An arginine in a surface loop is the landmark of this site on phosphate propanoyltransferase from the Parcubacteria group. Around it lie prolines, a phenylalanine and a mix of charged and polar side chains. The binder was a helical miniprotein of 67 residues. All structures and binding outcomes here were computed, not measured.

Target: MKVICEVSNKHCHLTEETSKKSGLNLTKLKDISQPGQWVSKEYYSDGTEDFRVIMPCRSEDQFELSLTDWIKRFGRDTEPKWKRNKEAGYVVTLRHLHISDKQAKEFGLKDGDFVSIRKEGIRAGQLDKVLVRISPNFDFRVHLDTDEANALYIKNGEEVDLIVT

Starting binder: SPSREKLAVAISILQMEVMDGIAGEKGKEILRALREGKATRELIRAFLRDVKPARVVREALEELLRQ

The two are predicted to dock like this:
């Protein structure tokens, strides 16, 4: 079956405090799939890198990096802070499937399960360990970072094959 | 009472904070109760006492307490 991929660029979630201290007037670039959430036109700078901001503000600051960005910032010999649970600060996001509880039930999926995706073409391949995240409000989407998308030559909004075992 | 839209946004943010581990077990409980329309005043007060959620979540829950 097919699923749409969203390719996540480097972005952050800010507290109200950090947002206010930044002096930025954040304006909407576009809505994202989560209800009431949107990505900013403006970038937040931490002094080293620029991040698109996902609004509304959250209770803790979080900066989501690709693995390439992590390596550039912290070095190849460091273990990334993998985003699985609450992680304030700099994290590398795990590839994941957003799916509604109704669809998850139809596919026999539970929150925390793993699925795979497959892409055909010049950089054909398969990514395993796609983390299933279930919510009634989720659109059916696979979320990849730029490294994962580039490895399989997946453009934002393209469909891939979802493999449920 | 908050509008349906305001409550939907608050639930969306609360869900992300639950999935990120920020809202803890009380966050999981209040999220389930809100989705089922069964959030009691006692549960909301306990959550707000123990957890400091994002402002949009806190404000929506405080509005629920006022009805």
């Amino acid at each position: 079956m097919k699923v749409i991929c969203e390719v996540s660029n480097k972005h952050c979630h800010l507290t109200e405090e950090t947002s206010k201290k930044s002096g930025l007037n954040l304006t909407k670039l576009k809505d994202i799939s989560q209800p009431g959430q949107w990505v900013s036109k403006e970038y937040y700078s931490d002094g080293t890198e620029d991040f698109r901001v996902i609004m509304p503000c959250r209770s803790e600051d979080q900066f989501e990096l690709s693995l390439t960005d992590w390596i550039k910032r912290f070095g190849r010999d460091t273990e990334p802070k993998w985003k699985r649970n609450k992680e304030a600060g700099y994290v590398v996001t795990l590839r994941h499937l957003h799916i509604s509880d109704k669809q998850a039930k139809e596919f026999g999926l539970k929150d925390g399960d793993f699925v795979s995706i497959r892409k055909e073409g010049i950089r054909a391949g398969q990514l395993d360990k796609v983390l299933v995240r279930i919510s009634p409000n989720f659109d059916f989407r696979v979320h990849l970072d730029t490294d994962e998308a580039n490895a399989l030559y997946i453009k934002n909004g393209e469909e891939v094959d979802l493999i449920v075992t | 009472s908050p509008s349906r839209e305001k409550l939907a946004v608050a639930i969306s943010i609360l869900q992300m904070e639950v999935m990120d581990g920020i809202a803890g077990e009380k966050g999981k409980e209040i999220l389930r109760a809100l989705r089922e329309g069964k959030a009691t005043r006692e549960l909301i007060r306990a959550f707000l006492r123990d957890v400091k959620p994002a402002r949009v979540v806190r404000e929506a829950l405080e509005e629920l307490l006022r009805q």

That arginine, the target's R58, began in contact with the binder's M16, D20 and A54. Each step edited the binder and was compared with the reference, the best design up to that point.

## Step 1: Positions 13, 54 and 55

With I13->V, A54->R and R55->K, predicted binding was weaker, and the variant had no reliable placement. In the reference, I13 in the first helix lay against the target's Q37 and P56, and R55 formed a salt bridge with its E16. Replacing the loop residue A54 may have put a positive charge too near the target's R58, though any of the edits could have contributed.

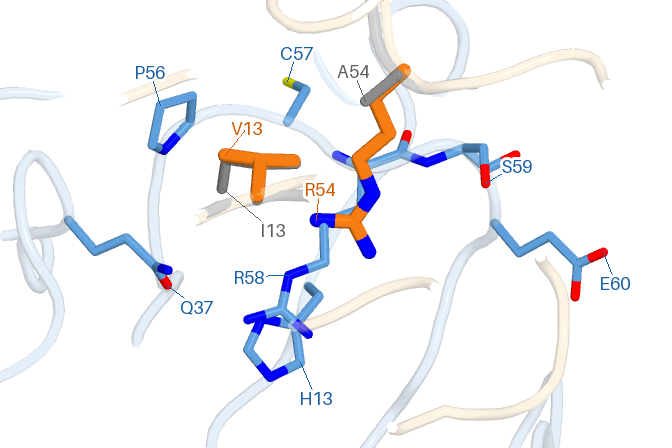
A54->R and I13->V overlaid on the earlier pose near the target's Q37, P56 and R58, with old side chains gray, new ones orange and target residues blue. The close-ups each come from a single predicted structure, whose polar contacts are dashed; the text follows the consensus of the predictions, so the two can differ.

## Step 2: Positions 17, 20 and 35

Predicted affinity decreased with E17->Y, D20->Q and R35->T, and no dependable pose emerged. On the first helix, E17 had hydrogen-bonded to the target's S59, and D20 had paired with its R58 and K83. R35, on the second helix, had bonded to the target's S135. Removing acids beside a basic patch was plausibly costly.

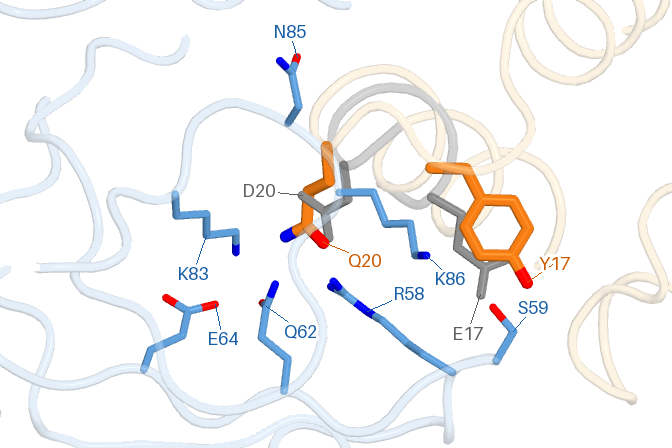
D20->Q and E17->Y overlaid on the earlier pose, near the target's R58, S59 and K83.

## Step 3: Position 22

I22->L left predicted affinity about the same. Isoleucine in this loop touched the target's E60 and K86, while leucine reached only E60, suggesting that the K86 contact mattered little. The reference kept isoleucine.

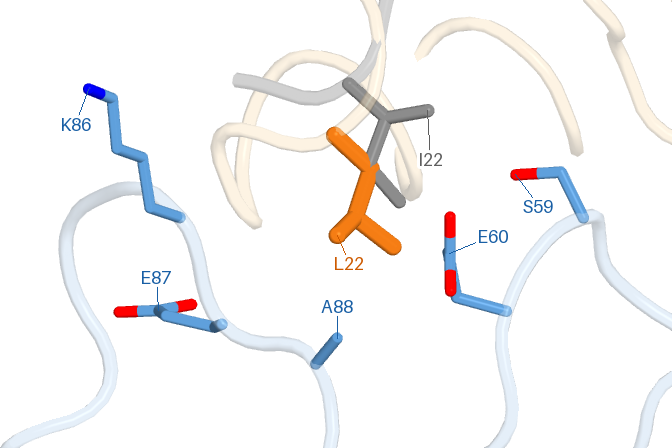
I22->L beside the target's E60 and K86.

## Step 4: Positions 16, 35 and 53

M16->G, R35->Q and P53->N gave a design expected to be a much stronger binder, and it became the reference. Methionine in the first helix had rested on the target's R58 and F138, whereas glycine only grazed R58. Q35 preserved the contacts with the target's S135 and P136, and loop position 53 still just brushed its S59.

Elsewhere, the binder's S12 gained a backbone hydrogen bond to the target's Q37, and E17 settled against R58. D20 met the target's Q62 but lost its backbone bond to K86. Removing methionine may have let the helix seat better, but no edit was tested alone.

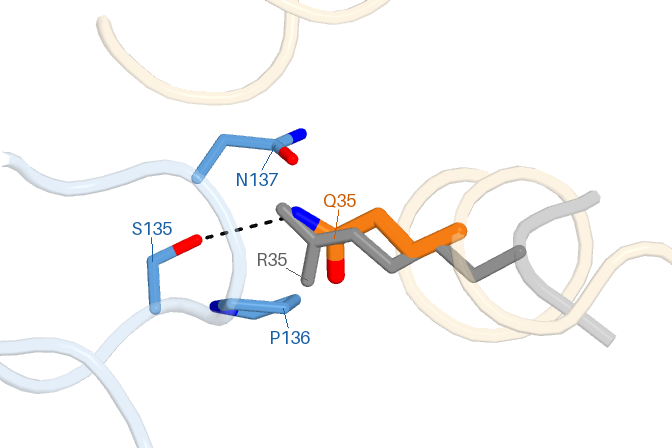
R35->Q near the target's S135, P136 and N137.

## Step 5: Position 9

V9->T was expected to hurt badly. Valine in the first helix had packed against the target's G36, and the threonine variant could not be placed with confidence. Threonine swaps a methyl for a hydroxyl at nearly the same size, and the contacts did not explain so large an effect.

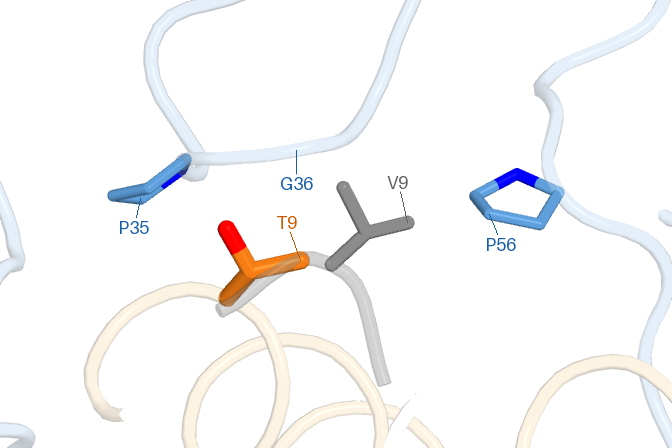
V9->T near the target's P35, G36 and P56.

## Step 6: Position 13

Predicted affinity was higher with I13->V alone, and the edit was carried forward. Isoleucine had touched the target's Q37, P56 and R58, while valine touched only P56. A salt bridge from the binder's K52 to the target's E60 also disappeared. Lost contacts hardly explain a gain, though a smaller side chain may have fitted more comfortably. The result pointed suspicion in step 1 toward the other edits.

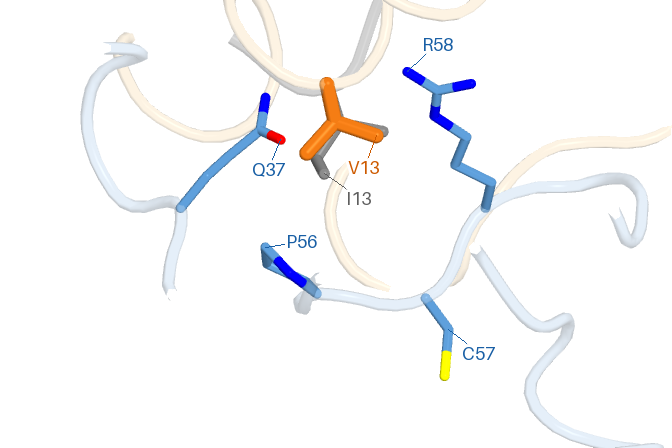
I13->V beside the target's Q37, P56 and R58.

## Step 7: Positions 20 and 55

D20->E with R55->K made predicted binding much weaker. Glutamate kept the salt bridges to the target's R58 and K83 and hydrogen-bonded to Q62, still near the like-charged E64. However, the backbone bond that D20 now made to the target's E87 was gone. Position 55, in the fourth helix, touched the target's E16 either way. Side-chain length may matter at position 20, but the lysine could share the blame.

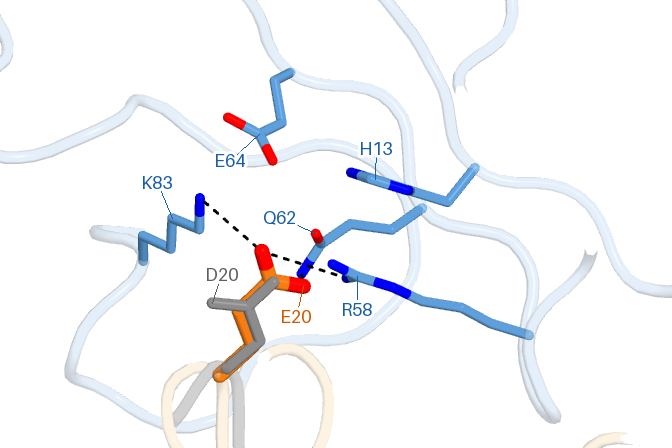
D20->E among the target's R58, Q62, E64 and K83.

## Step 8: Positions 9, 17 and 53

Predicted affinity fell sharply with V9->I, E17->H and N53->P, leaving no trustworthy pose. The edits added bulk by the target's G36, removed the acid beside its R58 and S59, and restored the loop's proline. Losing E17's hydrogen bonds was one plausible cause.

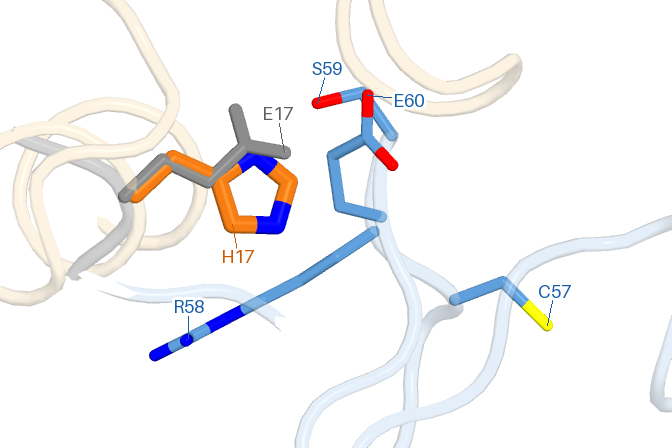
E17->H overlaid on the earlier pose, beside the target's R58 and S59.

## Step 9: Positions 16, 17 and 56

The variant with G16->T, E17->K and V56->A was expected to be a far weaker binder, and its placement was uncertain. Lysine reversed a charge beside the target's R58, and threonine added a branched side chain nearby. Alanine trimmed a fourth-helix residue that had rested on the target's P56. Repulsion, crowding or lost packing could each have hurt.

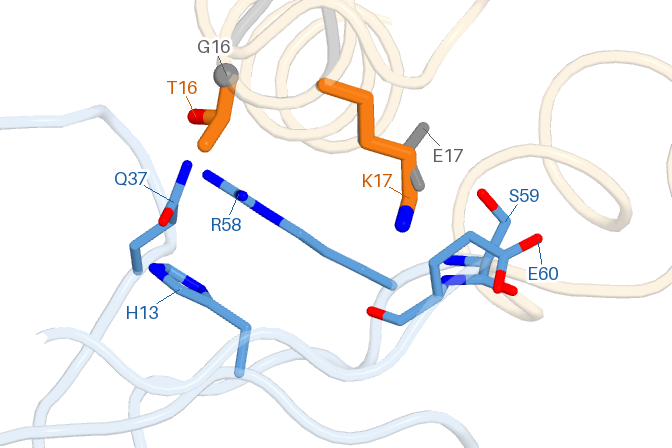
E17->K and G16->T overlaid on the earlier pose, near the target's Q37, R58 and S59.

## Step 10: Positions 17 and 35

For E17->Q and Q35->M, predicted affinity was much lower, with no convincing pose. The binder's Q35 had lain against the target's P136. At position 17, glutamine retained glutamate's shape but not its charge, hinting that charge mattered beside the target's R58, although methionine's role could not be separated.

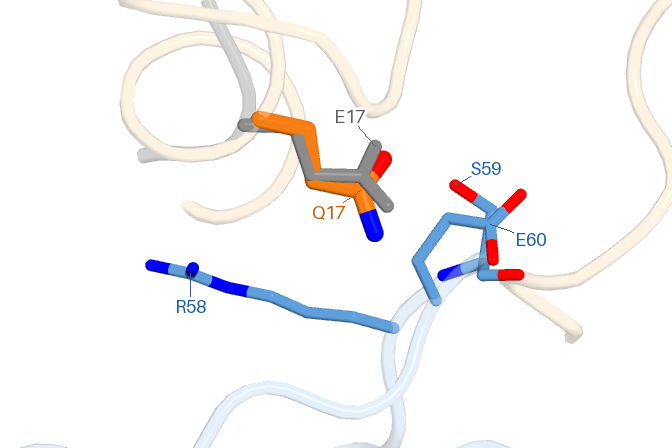
E17->Q overlaid on the earlier pose, near the target's R58, S59 and E60.

## Step 11: Positions 8 and 9

A8->I with V9->T increased predicted affinity, and both joined the reference. A8 had made no stable contact, whereas isoleucine lightly touched the target's P35. T9 kept the contact with G36 and also reached the target's P56. The binder's V13 now met the target's Q37, and K52 recovered its bridge to E60.

V9->T had fared badly in step 5, but now had I8 and V13 as helical neighbours. Its effect apparently depended on those surroundings.

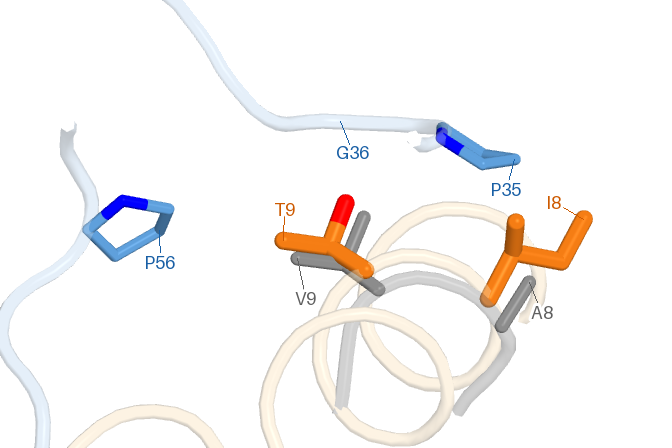
V9->T and A8->I beside the target's P35, G36 and P56.

## Step 12: Positions 17, 22 and 54

E17->A, I22->W and A54->V were expected to hurt greatly, and the pose became unreliable. Alanine could not reproduce E17's side-chain bonds to the target's S59. The other edits enlarged loop residues facing the target's E60 and R58, so crowding may have added to the loss.

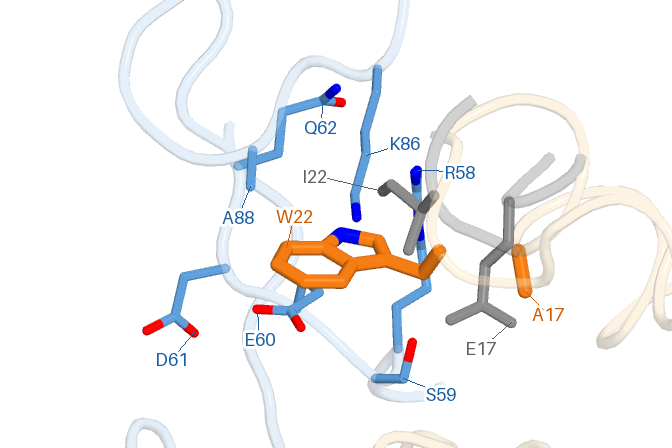
I22->W and E17->A overlaid on the earlier pose, near the target's R58, S59, E60 and K86.

## Step 13: Position 32

Predicted binding was essentially unchanged by R32->K. This second-helix position kept its charge and made no lasting target contact with either side chain. The reference retained arginine.

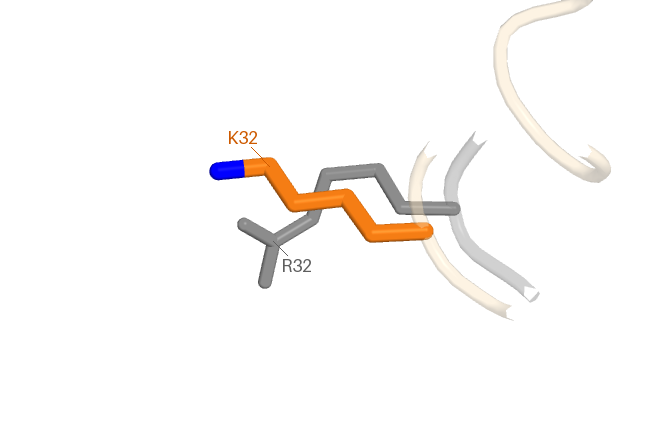
R32->K, with no target residue close enough to draw.

## Step 14: Position 17

On its own, E17->H greatly decreased predicted affinity and left no credible pose. Glutamate had packed against the target's R58 and accepted hydrogen bonds from the backbone and side chain of S59. A shorter, mostly neutral histidine probably could not do both jobs. This edit alone might have accounted for step 8.

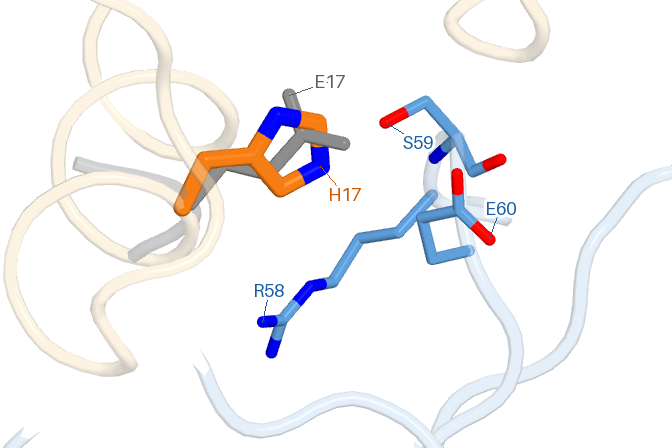
E17->H overlaid on the earlier pose, facing the target's R58, S59 and E60.

## Step 15: Positions 20 and 54

Predicted binding was far weaker with D20->N and A54->L, and the binder's position was left in doubt. Asparagine could not make D20's salt bridges to the target's R58 and K83, while leucine brought bulk where alanine had sat against R58. Either could have disturbed the fit around that arginine.

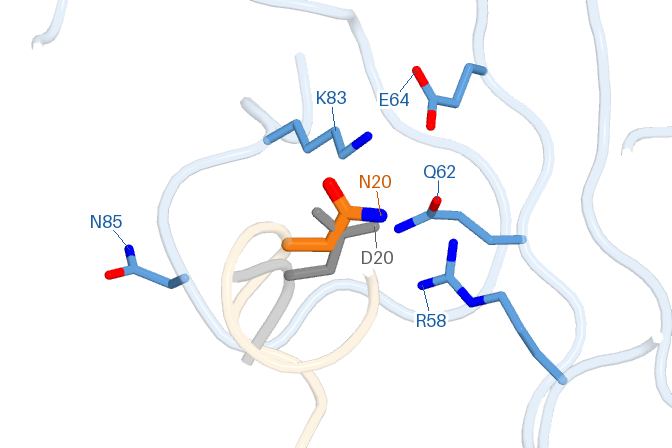
D20->N overlaid on the earlier pose, among the target's R58, Q62, E64 and K83.

## Step 16: Positions 16, 35 and 55

G16->F, Q35->E and R55->A produced a much lower predicted affinity. Phenylalanine reached the target's Q34, R58, H98 and F138, the binder's I8 packed against P35, and D20 gained a backbone bond to K86. But D20 lost its links to the target's R58 and Q62, and S12 its backbone bond to Q37, perhaps because the ring displaced the helix.

E35 also gave up the hydrogen bond to the target's S135, and A55 traded the salt bridge with its E16 for a backbone bond. The added packing apparently did not offset these losses.

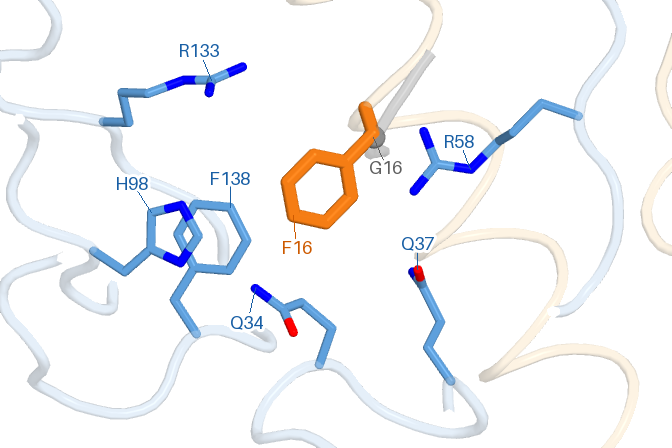
G16->F among the target's Q34, R58, H98 and F138.

## What the predictions favor

The best design came from step 11 and carried A8->I, V9->T, I13->V, M16->G, R35->Q and P53->N. Its interface was modelled with confidence, and its predicted binding was far stronger than the starting binder's.

Final binder: SPSREKLITAISVLQGEVMDGIAGEKGKEILRALQEGKATRELIRAFLRDVKNARVVREALEELLRQ

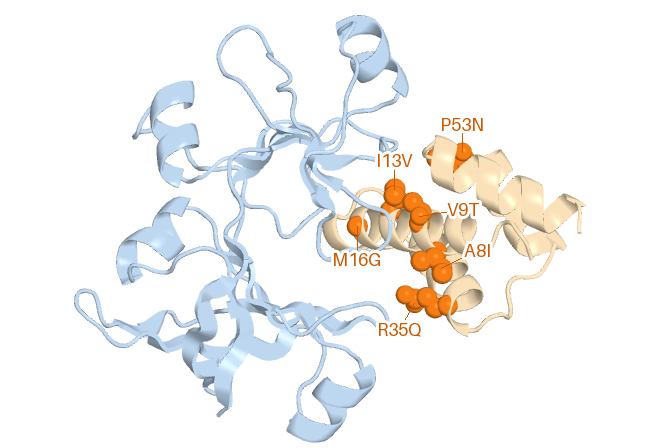
The final complex, with the target pale blue, the binder pale orange and side chains that differ from the start as orange spheres.

The predictions favored acids around the target's R58: glutamate at binder position 17, bonding to S59, and aspartate at 20, bridging R58 and K83. Every variant replacing either fared worse, though only E17->H was tested alone. They also favored small neighbours, with valine at 13 and, less certainly, glycine at 16 and alanine at 54.

Along the target's P35, G36 and Q37, the preferred binder combined I8 and T9 with a hydrogen-bonding S12, although threonine helped only as part of that later combination. The binder's Q15 and Q35 bonded to the target's S135, M19 covered R133 and F138, and K52 and R55 paired with the target's E60 and E16. Positions 22 and 32 tolerated conservative swaps. Above all, the predictions argued against removing the acids near the target's R58 or crowding it with bulky side chains, even ones that add contacts.